# Nanobody variants against the YolD-like protein of Oenococcus

Target, the Oenococcus YolD-like protein: MQNAIVNNQIINGKSFKKLLKNLKKIMPIEKKEQLDADTIIERLNLALSFDRPVKMQINCEAYSDRVMNFSGKLIQTNNGNLLIQSKNDLTKIHAAQIRHLKLIRE

Starting nanobody, numbered sequentially along the chain: EVQLVESGGGLVQPGRSLTLSCAASGFTVSSYIMGWYRQAPGKQRELVAAIDGGRTYYADSVKGRFTISRDNAKNSIYLQMNSLRPEDTALYYCARGPGEDVGEPDVWGQGTQVTVSS

Structure prediction before any mutation:
Amino acid sequence: MQNAIVNNQIINGKSFKKLLKNLKKIMPIEKKEQLDADTIIERLNLALSFDRPVKMQINCEAYSDRVMNFSGKLIQTNNGNLLIQSKNDLTKIHAAQIRHLKLIRE
Amino acid sequence: EVQLVESGGGLVQPGRSLTLSCAASGFTVSSYIMGWYRQAPGKQRELVAAIDGGRTYYADSVKGRFTISRDNAKNSIYLQMNSLRPEDTALYYCARGPGEDVGEPDVWGQGTQVTVSS
């Protein structure tokens, strides 16, 4: 059996980073209340009309109760597709997946 | 202390016009999304129009007939309703914060009745 003080410090540094990852994994994303369709349509129309960014939560597909969060500007393409632009990412959103959204002040 | 007070409702004939007013106190209307909702008997309350800065939104049922506006000096919003139809009969509410999550909208007036009938 081997005990090393230097290993304890090095392990603590790596263990600390791993602990932070595990804490994020253990702290699940808070699920917001599922908005009804009329409310979702109202907020989508407002966000597009006012050119305001949104905070959005979608239901992940099918098997799981998991959700994903997005924050950014809504874009509707000429084909009617809905995209959300988050910093360097552009993600296609299906309206049927939307669980919750709100307009961000400024 | 925060308050919204609507006025200007009444009984009018089809095809006529009304202007609703909403005076705000305790906050500045230009700092918020402001809206007009309506609720007919037995129906859910619906967003009719909203204003945010220089941008506006209208429900399809009122586009081209209704106009929302804001007067920052009077701290008020208005709804100009033209070509009124019996289907526009409802209790009209002024509201602060359409589309915002907390207390959505978080301030409501008591409403002003609009009745469109012969």
């Amino acid at each position: 059996m081997q005990n090393a003080i230097v290993n304890n410090q090095i392990i603590n540094g790596k263990s600390f980073k791993k602990l932070l990852k595990n804490l994020k994994k253990i702290m699940p994303i808070e699920k917001k209340e599922q908005l009804d369709a009329d409310t979702i349509i109202e907020r989508l129309n407002l966000a597009l009309s006012f050119d305001r960014p949104v905070k959005m939560q979608i239901n992940c597909e099918a098997y799981s109760d998991r959700v994903m969060n997005f924050s950014g500007k809504l874009i509707q393409t000429n084909n009617g597709n809905l995209l959300i632009q988050s910093k360097n990412d552009l993600t296609k959103i299906h309206a049927a997946q939307i669980r919750h959204l709100k307009l961000i002040r400024e | 202390e925060v308050q919204l007070v609507e006025s200007g409702g009444g009984l009018v004939q089809p095809g006529r016009s009304l202007t609703l007013s909403c005076a705000a106190s305790g906050f500045t209307v230009s700092s918020y999304i402001m809206g007009w909702y309506r609720q007919a008997p037995g129906k859910q309350r619906e967003l009719v129009a909203a204003i945010d800065g220089g941008r506006t939104y209208y429900a399809d049922s009122v586009k081209g007939r209704f106009t929302i506006s804001r007067d920052n000096a009077k701290n008020s919003i208005y709804l100009q309703m033209n070509s009124l139809r019996p289907e526009d009969t409802a209790l009209y509410y002024c509201a602060r914060g359409p589309g915002e999550d907390v207390g959505e909208p978080d301030v409501w007036g008591q409403g002003t009745q609009v009745t469109v009938s012969s």

All structures and binding effects described here were predicted by computation, not measured.

## Design 1: G99K and V102L

In the binder's CDR3, G99 formed a backbone hydrogen bond with target L103, while V102 had no consistent contact. Predicted binding was weaker than for the starting nanobody, which remained the reference. No reliable pose emerged, so contacts could not explain the decline.

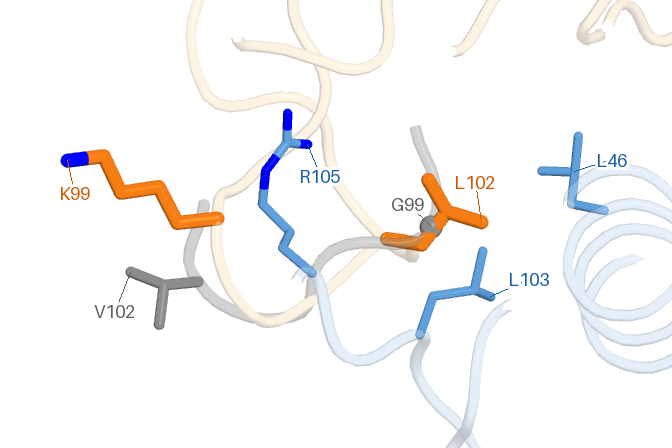
G99K and V102L near target L46, L103 and R105, with the old binder overlaid on the new pose, old side chains gray, new ones orange and target residues blue. Only one of the repeated predictions is pictured each time, with dashes for its possible hydrogen bonds; the text goes by what most predictions agree on, which may be fewer bonds.

## Design 2: P98G and V102L

Binder P98, in CDR3, only grazed target L46, and binder V102 had no regular partner. Predicted affinity increased, and this design became the reference.

The new leucine lay against target R52, L103, I104 and R105 and formed a backbone hydrogen bond with L103. Binder I33 lost its packing against target R52, as did binder E100 against target R105. Since V102L also appeared in design 1, its value may depend on the surrounding loop: replacing the rigid proline plausibly let the leucine reach the target strand.

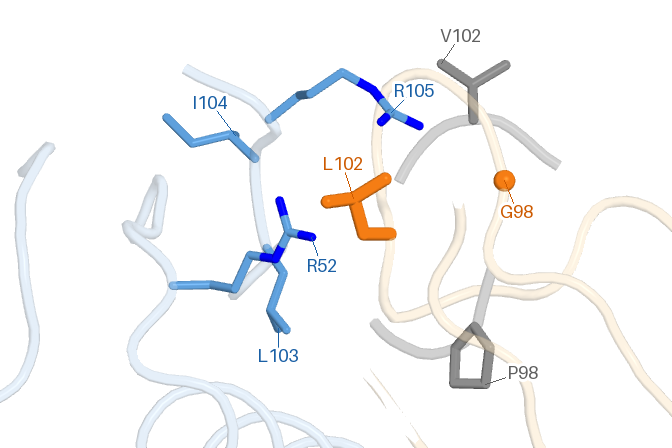
P98G and V102L with target R52, L103, I104 and R105, the old binder overlaid on the new pose.

## Design 3: D52I and G103A

In CDR2, binder D52 rested against target F50 and formed a salt bridge with target R52. In CDR3, binder G103 brushed target E42, L46 and L103. The pair was predicted to be severely damaging.

Isoleucine kept the F50 contact but could not pair with the arginine, a likely cost. New contacts from the alanine to target R43 and from binder R55 to the target S49 backbone did not compensate.

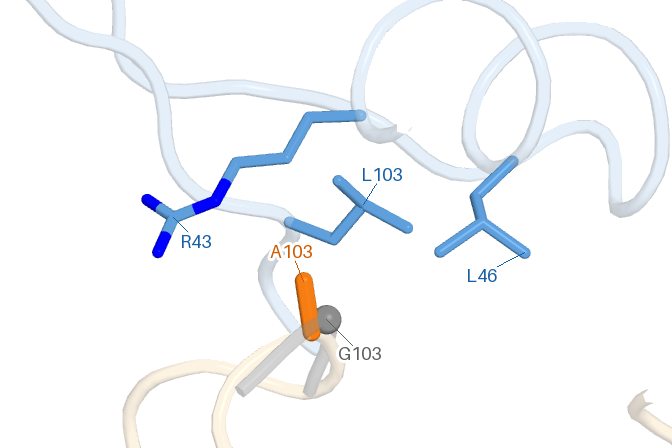
G103A beside target R43, L46 and L103.

## Design 4: D52Y and L102F

Binder D52 engaged target F50 and R52, while binder L102 sat among target R52, L103, I104 and R105. Predicted affinity decreased sharply. The complex could not be modelled with confidence, leaving lost charge pairing and aromatic crowding as conjectures.

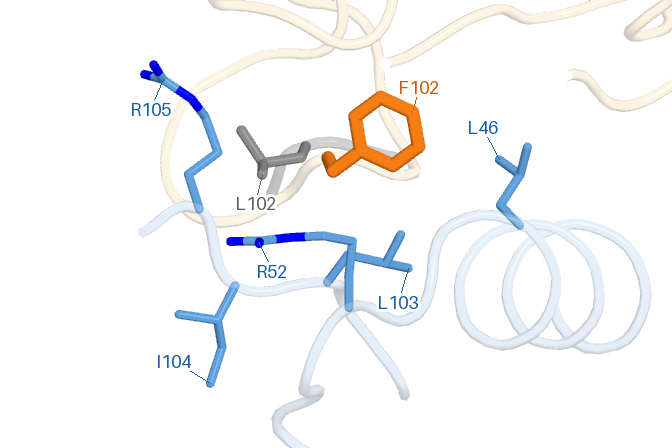
L102F with target L46, R52, L103, I104 and R105.

## Design 5: G103S

Lacking a side chain, binder G103 made only glancing contact with target E42, L46 and L103. Serine was computed to be favorable and was carried into the reference.

It pressed against target R43 and L103 and hydrogen-bonded to the L103 backbone. A small side chain probably filled space that glycine had left empty.

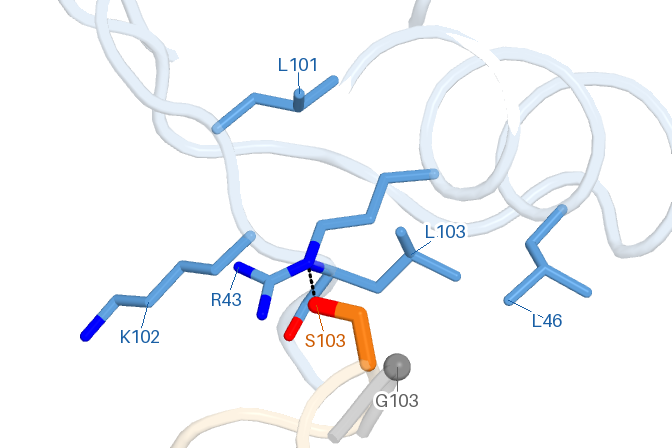
G103S among target R43, L46, L101, K102 and L103.

## Design 6: A50W and E104V

Binder A50, in CDR2, lay against target F50, and binder E104, in CDR3, formed a salt bridge with target R43. These changes were predicted to diminish binding greatly.

Tryptophan reached target L46 as well as F50, but valine hardly met R43, and binder S103 lost its packing and hydrogen bond with target L103. The bulky ring, the missing charge or both may have unseated CDR3.

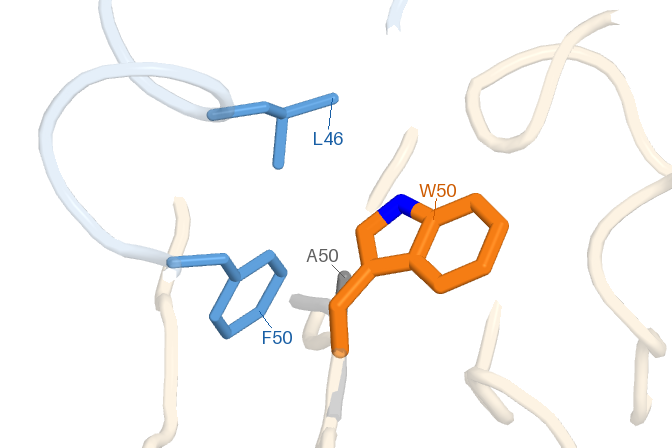
A50W next to target L46 and F50.

## Design 7: G98D and E104D

Binder G98 skimmed target R105, and binder E104 paired with target R43. Predicted binding was much weaker with the two aspartates.

Binder D98 found no lasting partner, and D104 lost the salt bridge despite retaining the charge. Aspartate is one carbon shorter than glutamate, so reach may have mattered, as may the loss of glycine's flexibility.

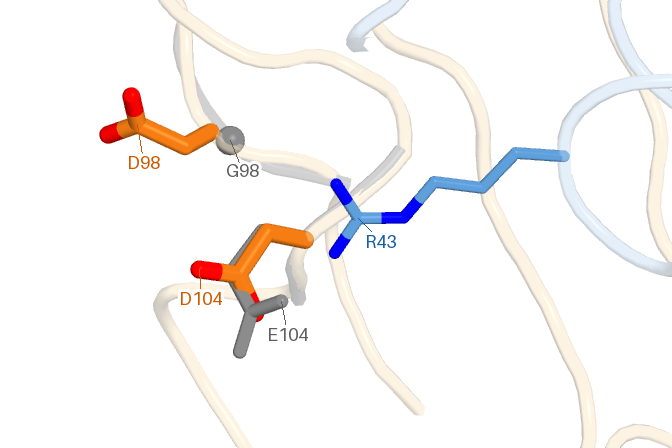
G98D and E104D with target R43.

## Design 8: S31H and E100Y

Binder S31, in CDR1, hydrogen-bonded through its backbone to target R105, and binder E100, in CDR3, formed a salt bridge with target K102. The combination was computed to be unfavorable.

Histidine preserved the backbone bond, whereas tyrosine only brushed target L103 and I104. Trading a charge pair for loose contact was a plausible cause, though neither change was tested alone.

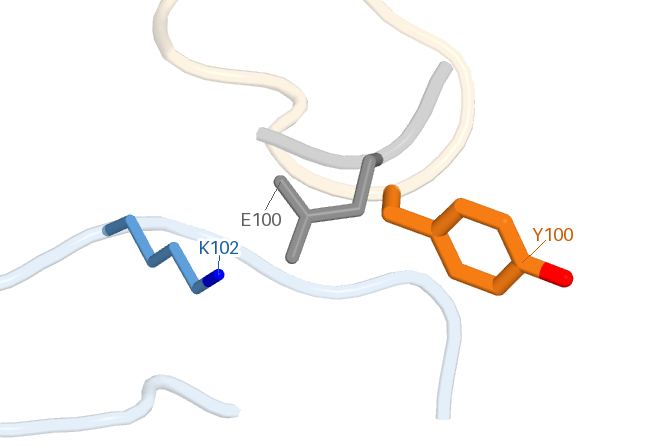
E100Y near target K102.

## Design 9: I51V and R55V

Both CDR2 residues met target F50, binder I51 marginally and binder R55 more fully. Predicted affinity decreased. The valines made much the same contacts as their predecessors, so the interface offered no clear explanation.

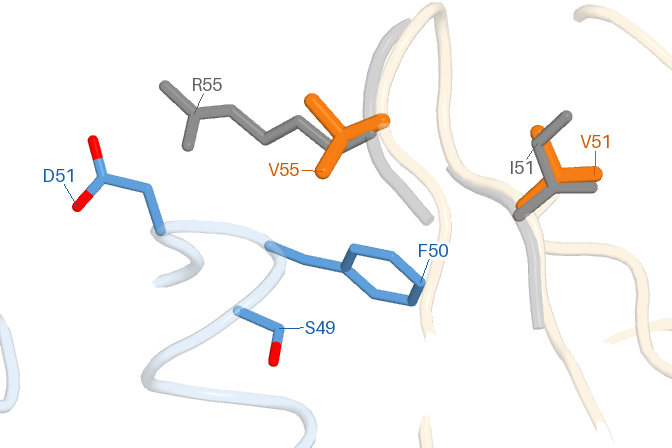
I51V and R55V alongside target S49, F50 and D51.

## Design 10: D52G

Binder D52 leaned on target F50 and formed the salt bridge with target R52. Removing its side chain was predicted to be highly damaging.

Glycine scarcely reached F50, and the bridge vanished, as did another between binder D101 and target R43. A new backbone hydrogen bond from binder L47 to target E42 did not offset this. The single change suggested that the aspartate anchored CDR2 through both charge and packing.

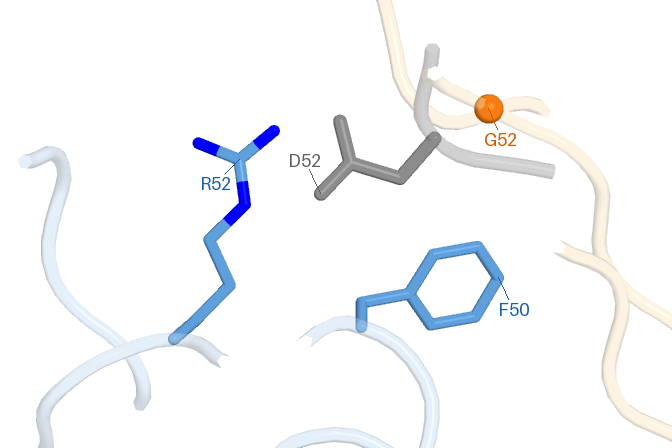
D52G facing target F50 and R52.

## Design 11: G99K and S103V

The backbone of binder G99 hydrogen-bonded to target R105. Binder S103 touched target R43 and L103 and bonded to the latter's backbone. Together the changes were predicted to boost binding, and both entered the reference.

Those hydrogen bonds disappeared, and lysine only grazed R105, but valine nestled against target R43, L46 and L103. A compact nonpolar group may suit the two leucines, although the gain could not be assigned to valine alone.

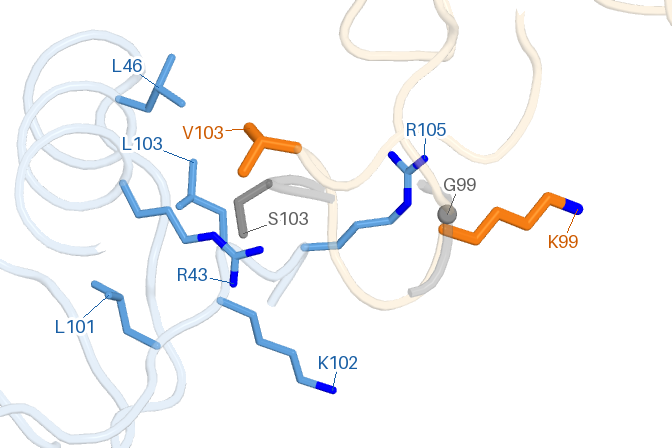
G99K and S103V with target R43, L46, L101, K102, L103 and R105.

## Design 12: I33Y and Y57M

Binder I33, in CDR1, contacted target F50, while binder Y57, in CDR2, lay along target helix residues N45, L46, S49 and F50. The design was computed to be strongly unfavorable.

Both replacements kept those partners. Binder Y32 and D101 gained contacts with target R105 and L103, respectively, but binder V103 lost target L46. The larger residue at 33 may have shifted the binder, or methionine may have covered the helix less well than a flat ring.

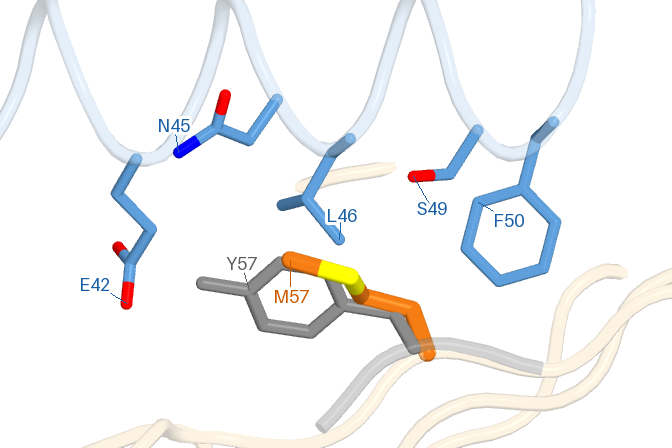
Y57M against target E42, N45, L46, S49 and F50.

## Design 13: D52G and K99E

Binder D52 held target F50 and R52, and binder K99 lightly touched target R105. Predicted affinity decreased steeply.

Glutamate gained a salt bridge with R105, while glycine again lost the one with R52 and most contact with F50. Given design 10, D52G was the likely cause, and a charge pair elsewhere did not make up for it.

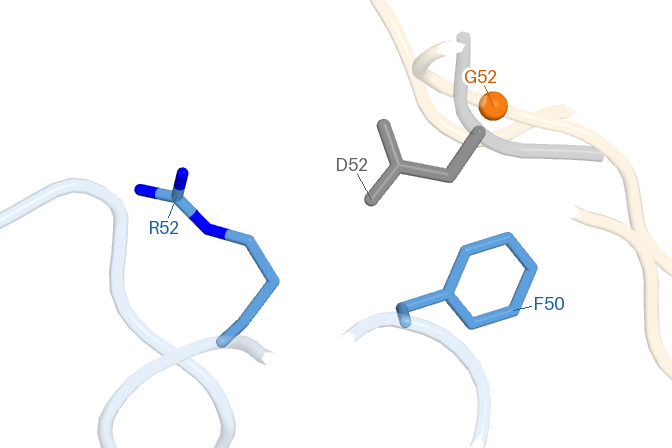
D52G beside target F50 and R52.

## Design 14: V103A

Binder V103 fitted against target R43, L46 and L103. Alanine was predicted to be tolerated, with essentially no change in binding, and the reference kept valine.

Only the contact with target L103 remained. A small side chain touching that leucine was apparently enough, which also cautioned against crediting the gain in design 11 to valine's wider contacts.

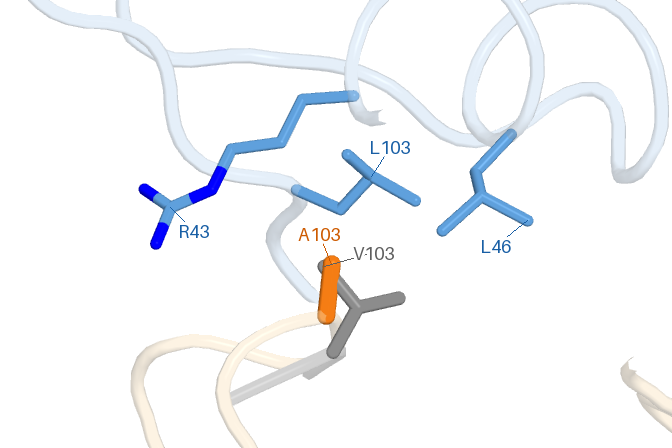
V103A with target R43, L46 and L103.

## Design 15: R55L and V103F

Binder R55 lay against target F50, and binder V103 against target R43, L46 and L103. Predicted binding was far weaker.

Leucine added target D51 to its contacts and phenylalanine added target L101 and K102, but binder framework residue L47 lost its packing with target E42. Despite touching more of the target, the ring may have wedged the surfaces apart; R55L may also have contributed.

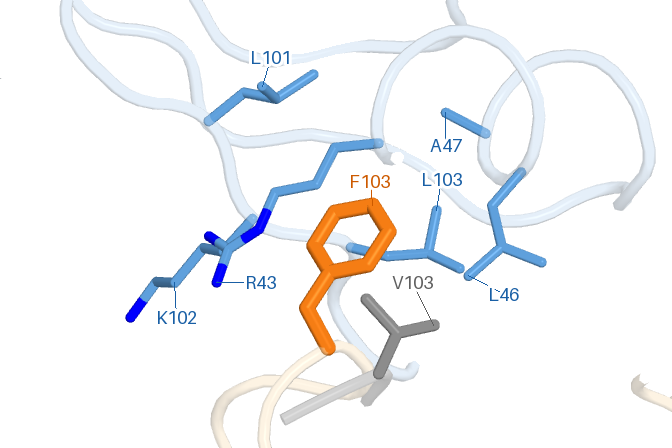
V103F among target R43, L46, A47, L101, K102 and L103.

## Design 16: R55K and K99L

Binder R55 flanked target F50, while binder K99 sat at the fringe of target R105. Predicted affinity was about the same, so the reference stood.

Both replacements kept those contacts, and binder E100 gained a salt bridge with target K102. Lysine probably mimicked arginine's long, positively charged side chain, while position 99 seemed too peripheral for this swap to matter.

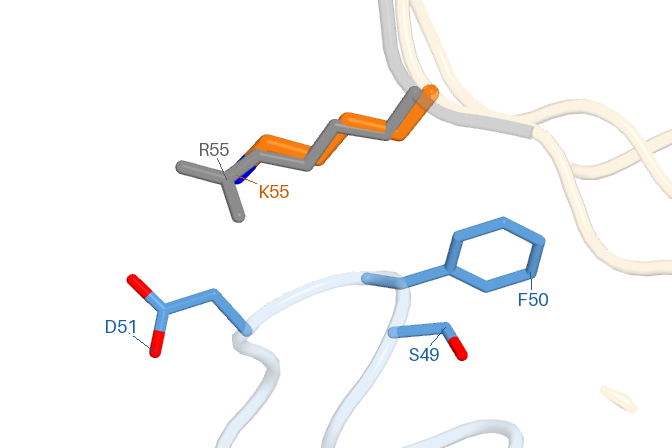
R55K near target S49, F50 and D51.

## Design 17: V103W

Binder V103 occupied the space bordered by target R43, L46 and L103. Tryptophan was predicted to diminish binding severely.

It retained only the L46 contact. With alanine and valine both accommodated, this isolated change pointed to a size limit at the site.

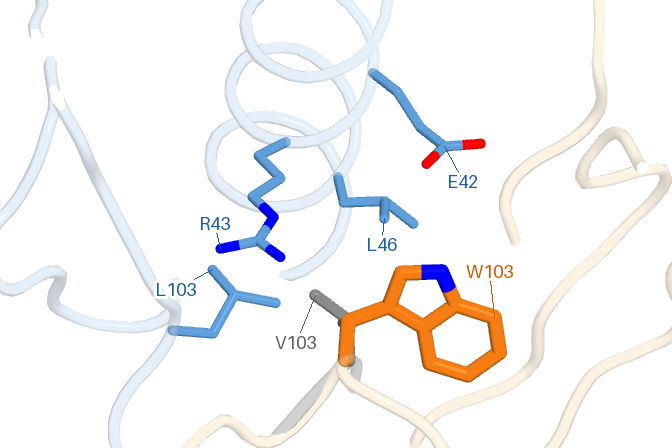
V103W with target E42, R43, L46 and L103.

## Design 18: D52Y and Y57W

Binder D52 met target F50 and R52, and binder Y57 covered target N45, L46, S49 and F50. The pair was computed to be unfavorable.

The new tyrosine touched F50 and R52 without a salt bridge, and tryptophan extended to target E42. Binder R55 gained a hydrogen bond to the target S49 backbone, while binder L102 lost target R52. Aromatic packing may have repaid only part of the lost charge pairing.

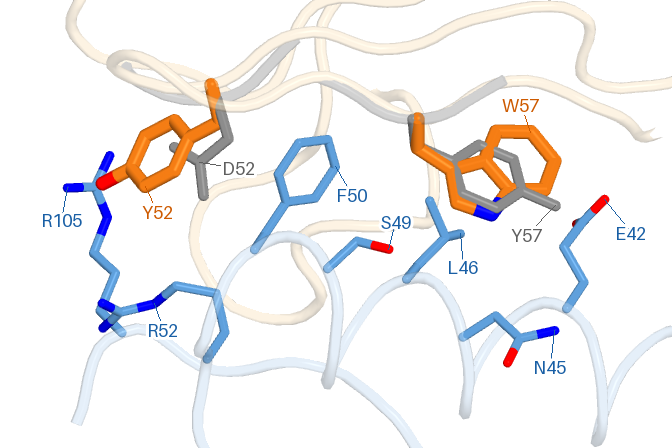
D52Y and Y57W with target E42, N45, L46, S49, F50, R52 and R105.

## Design 19: I51Y and R55T

Binder I51 made slight contact with target F50, and binder R55 rested against it. A large decrease in predicted affinity followed.

The contacts were essentially unchanged and did not explain it. Tyrosine may have disturbed the shape of CDR2, or threonine may have been too short a substitute for arginine.

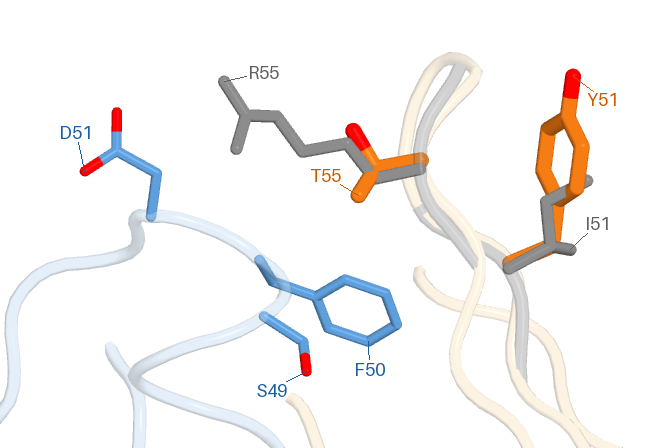
I51Y and R55T beside target S49, F50 and D51.

## The final design

Design 11 was the best overall, carrying P98G, G99K, V102L and G103V relative to the start. Its predicted binding was far stronger than the starting nanobody's, and its interface was modelled with confidence.

Final sequence: EVQLVESGGGLVQPGRSLTLSCAASGFTVSSYIMGWYRQAPGKQRELVAAIDGGRTYYADSVKGRFTISRDNAKNSIYLQMNSLRPEDTALYYCARGGKEDLVEPDVWGQGTQVTVSS

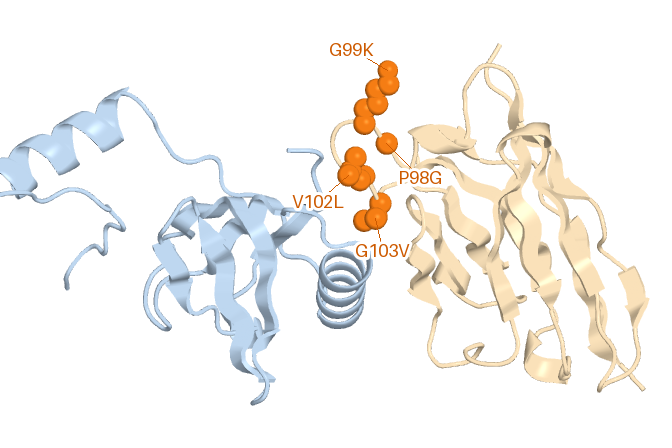
The whole final complex, with the target pale blue, the binder pale orange and side chains that differ from the start as orange spheres.

## What this target wants from a binder

The predictions favored surrounding target F50 with binder I33, A50, D52, R55 and Y57, with framework L47 against the same helix. Aspartate at 52, paired with target R52, was the clearest requirement, since every design replacing it fared worse. Paired changes more tentatively supported a small residue at 50, a long basic one at 55, isoleucines at 33 and 51, and tyrosine at 57.

In CDR3, they favored glycine at 98 together with leucine at 102, whose backbone bonded to target L103. Binder position 103 suited a compact side chain such as valine or alanine, and the acidic binder residues D101 and E104 paired with target R43. Position 99 accepted lysine or leucine.

The predictions argued against large aromatics at binder position 103, against removing the acid at 52 and, less certainly, against shortening or neutralizing the one at 104. Added contacts elsewhere did not rescue designs that lost these well-fitted residues.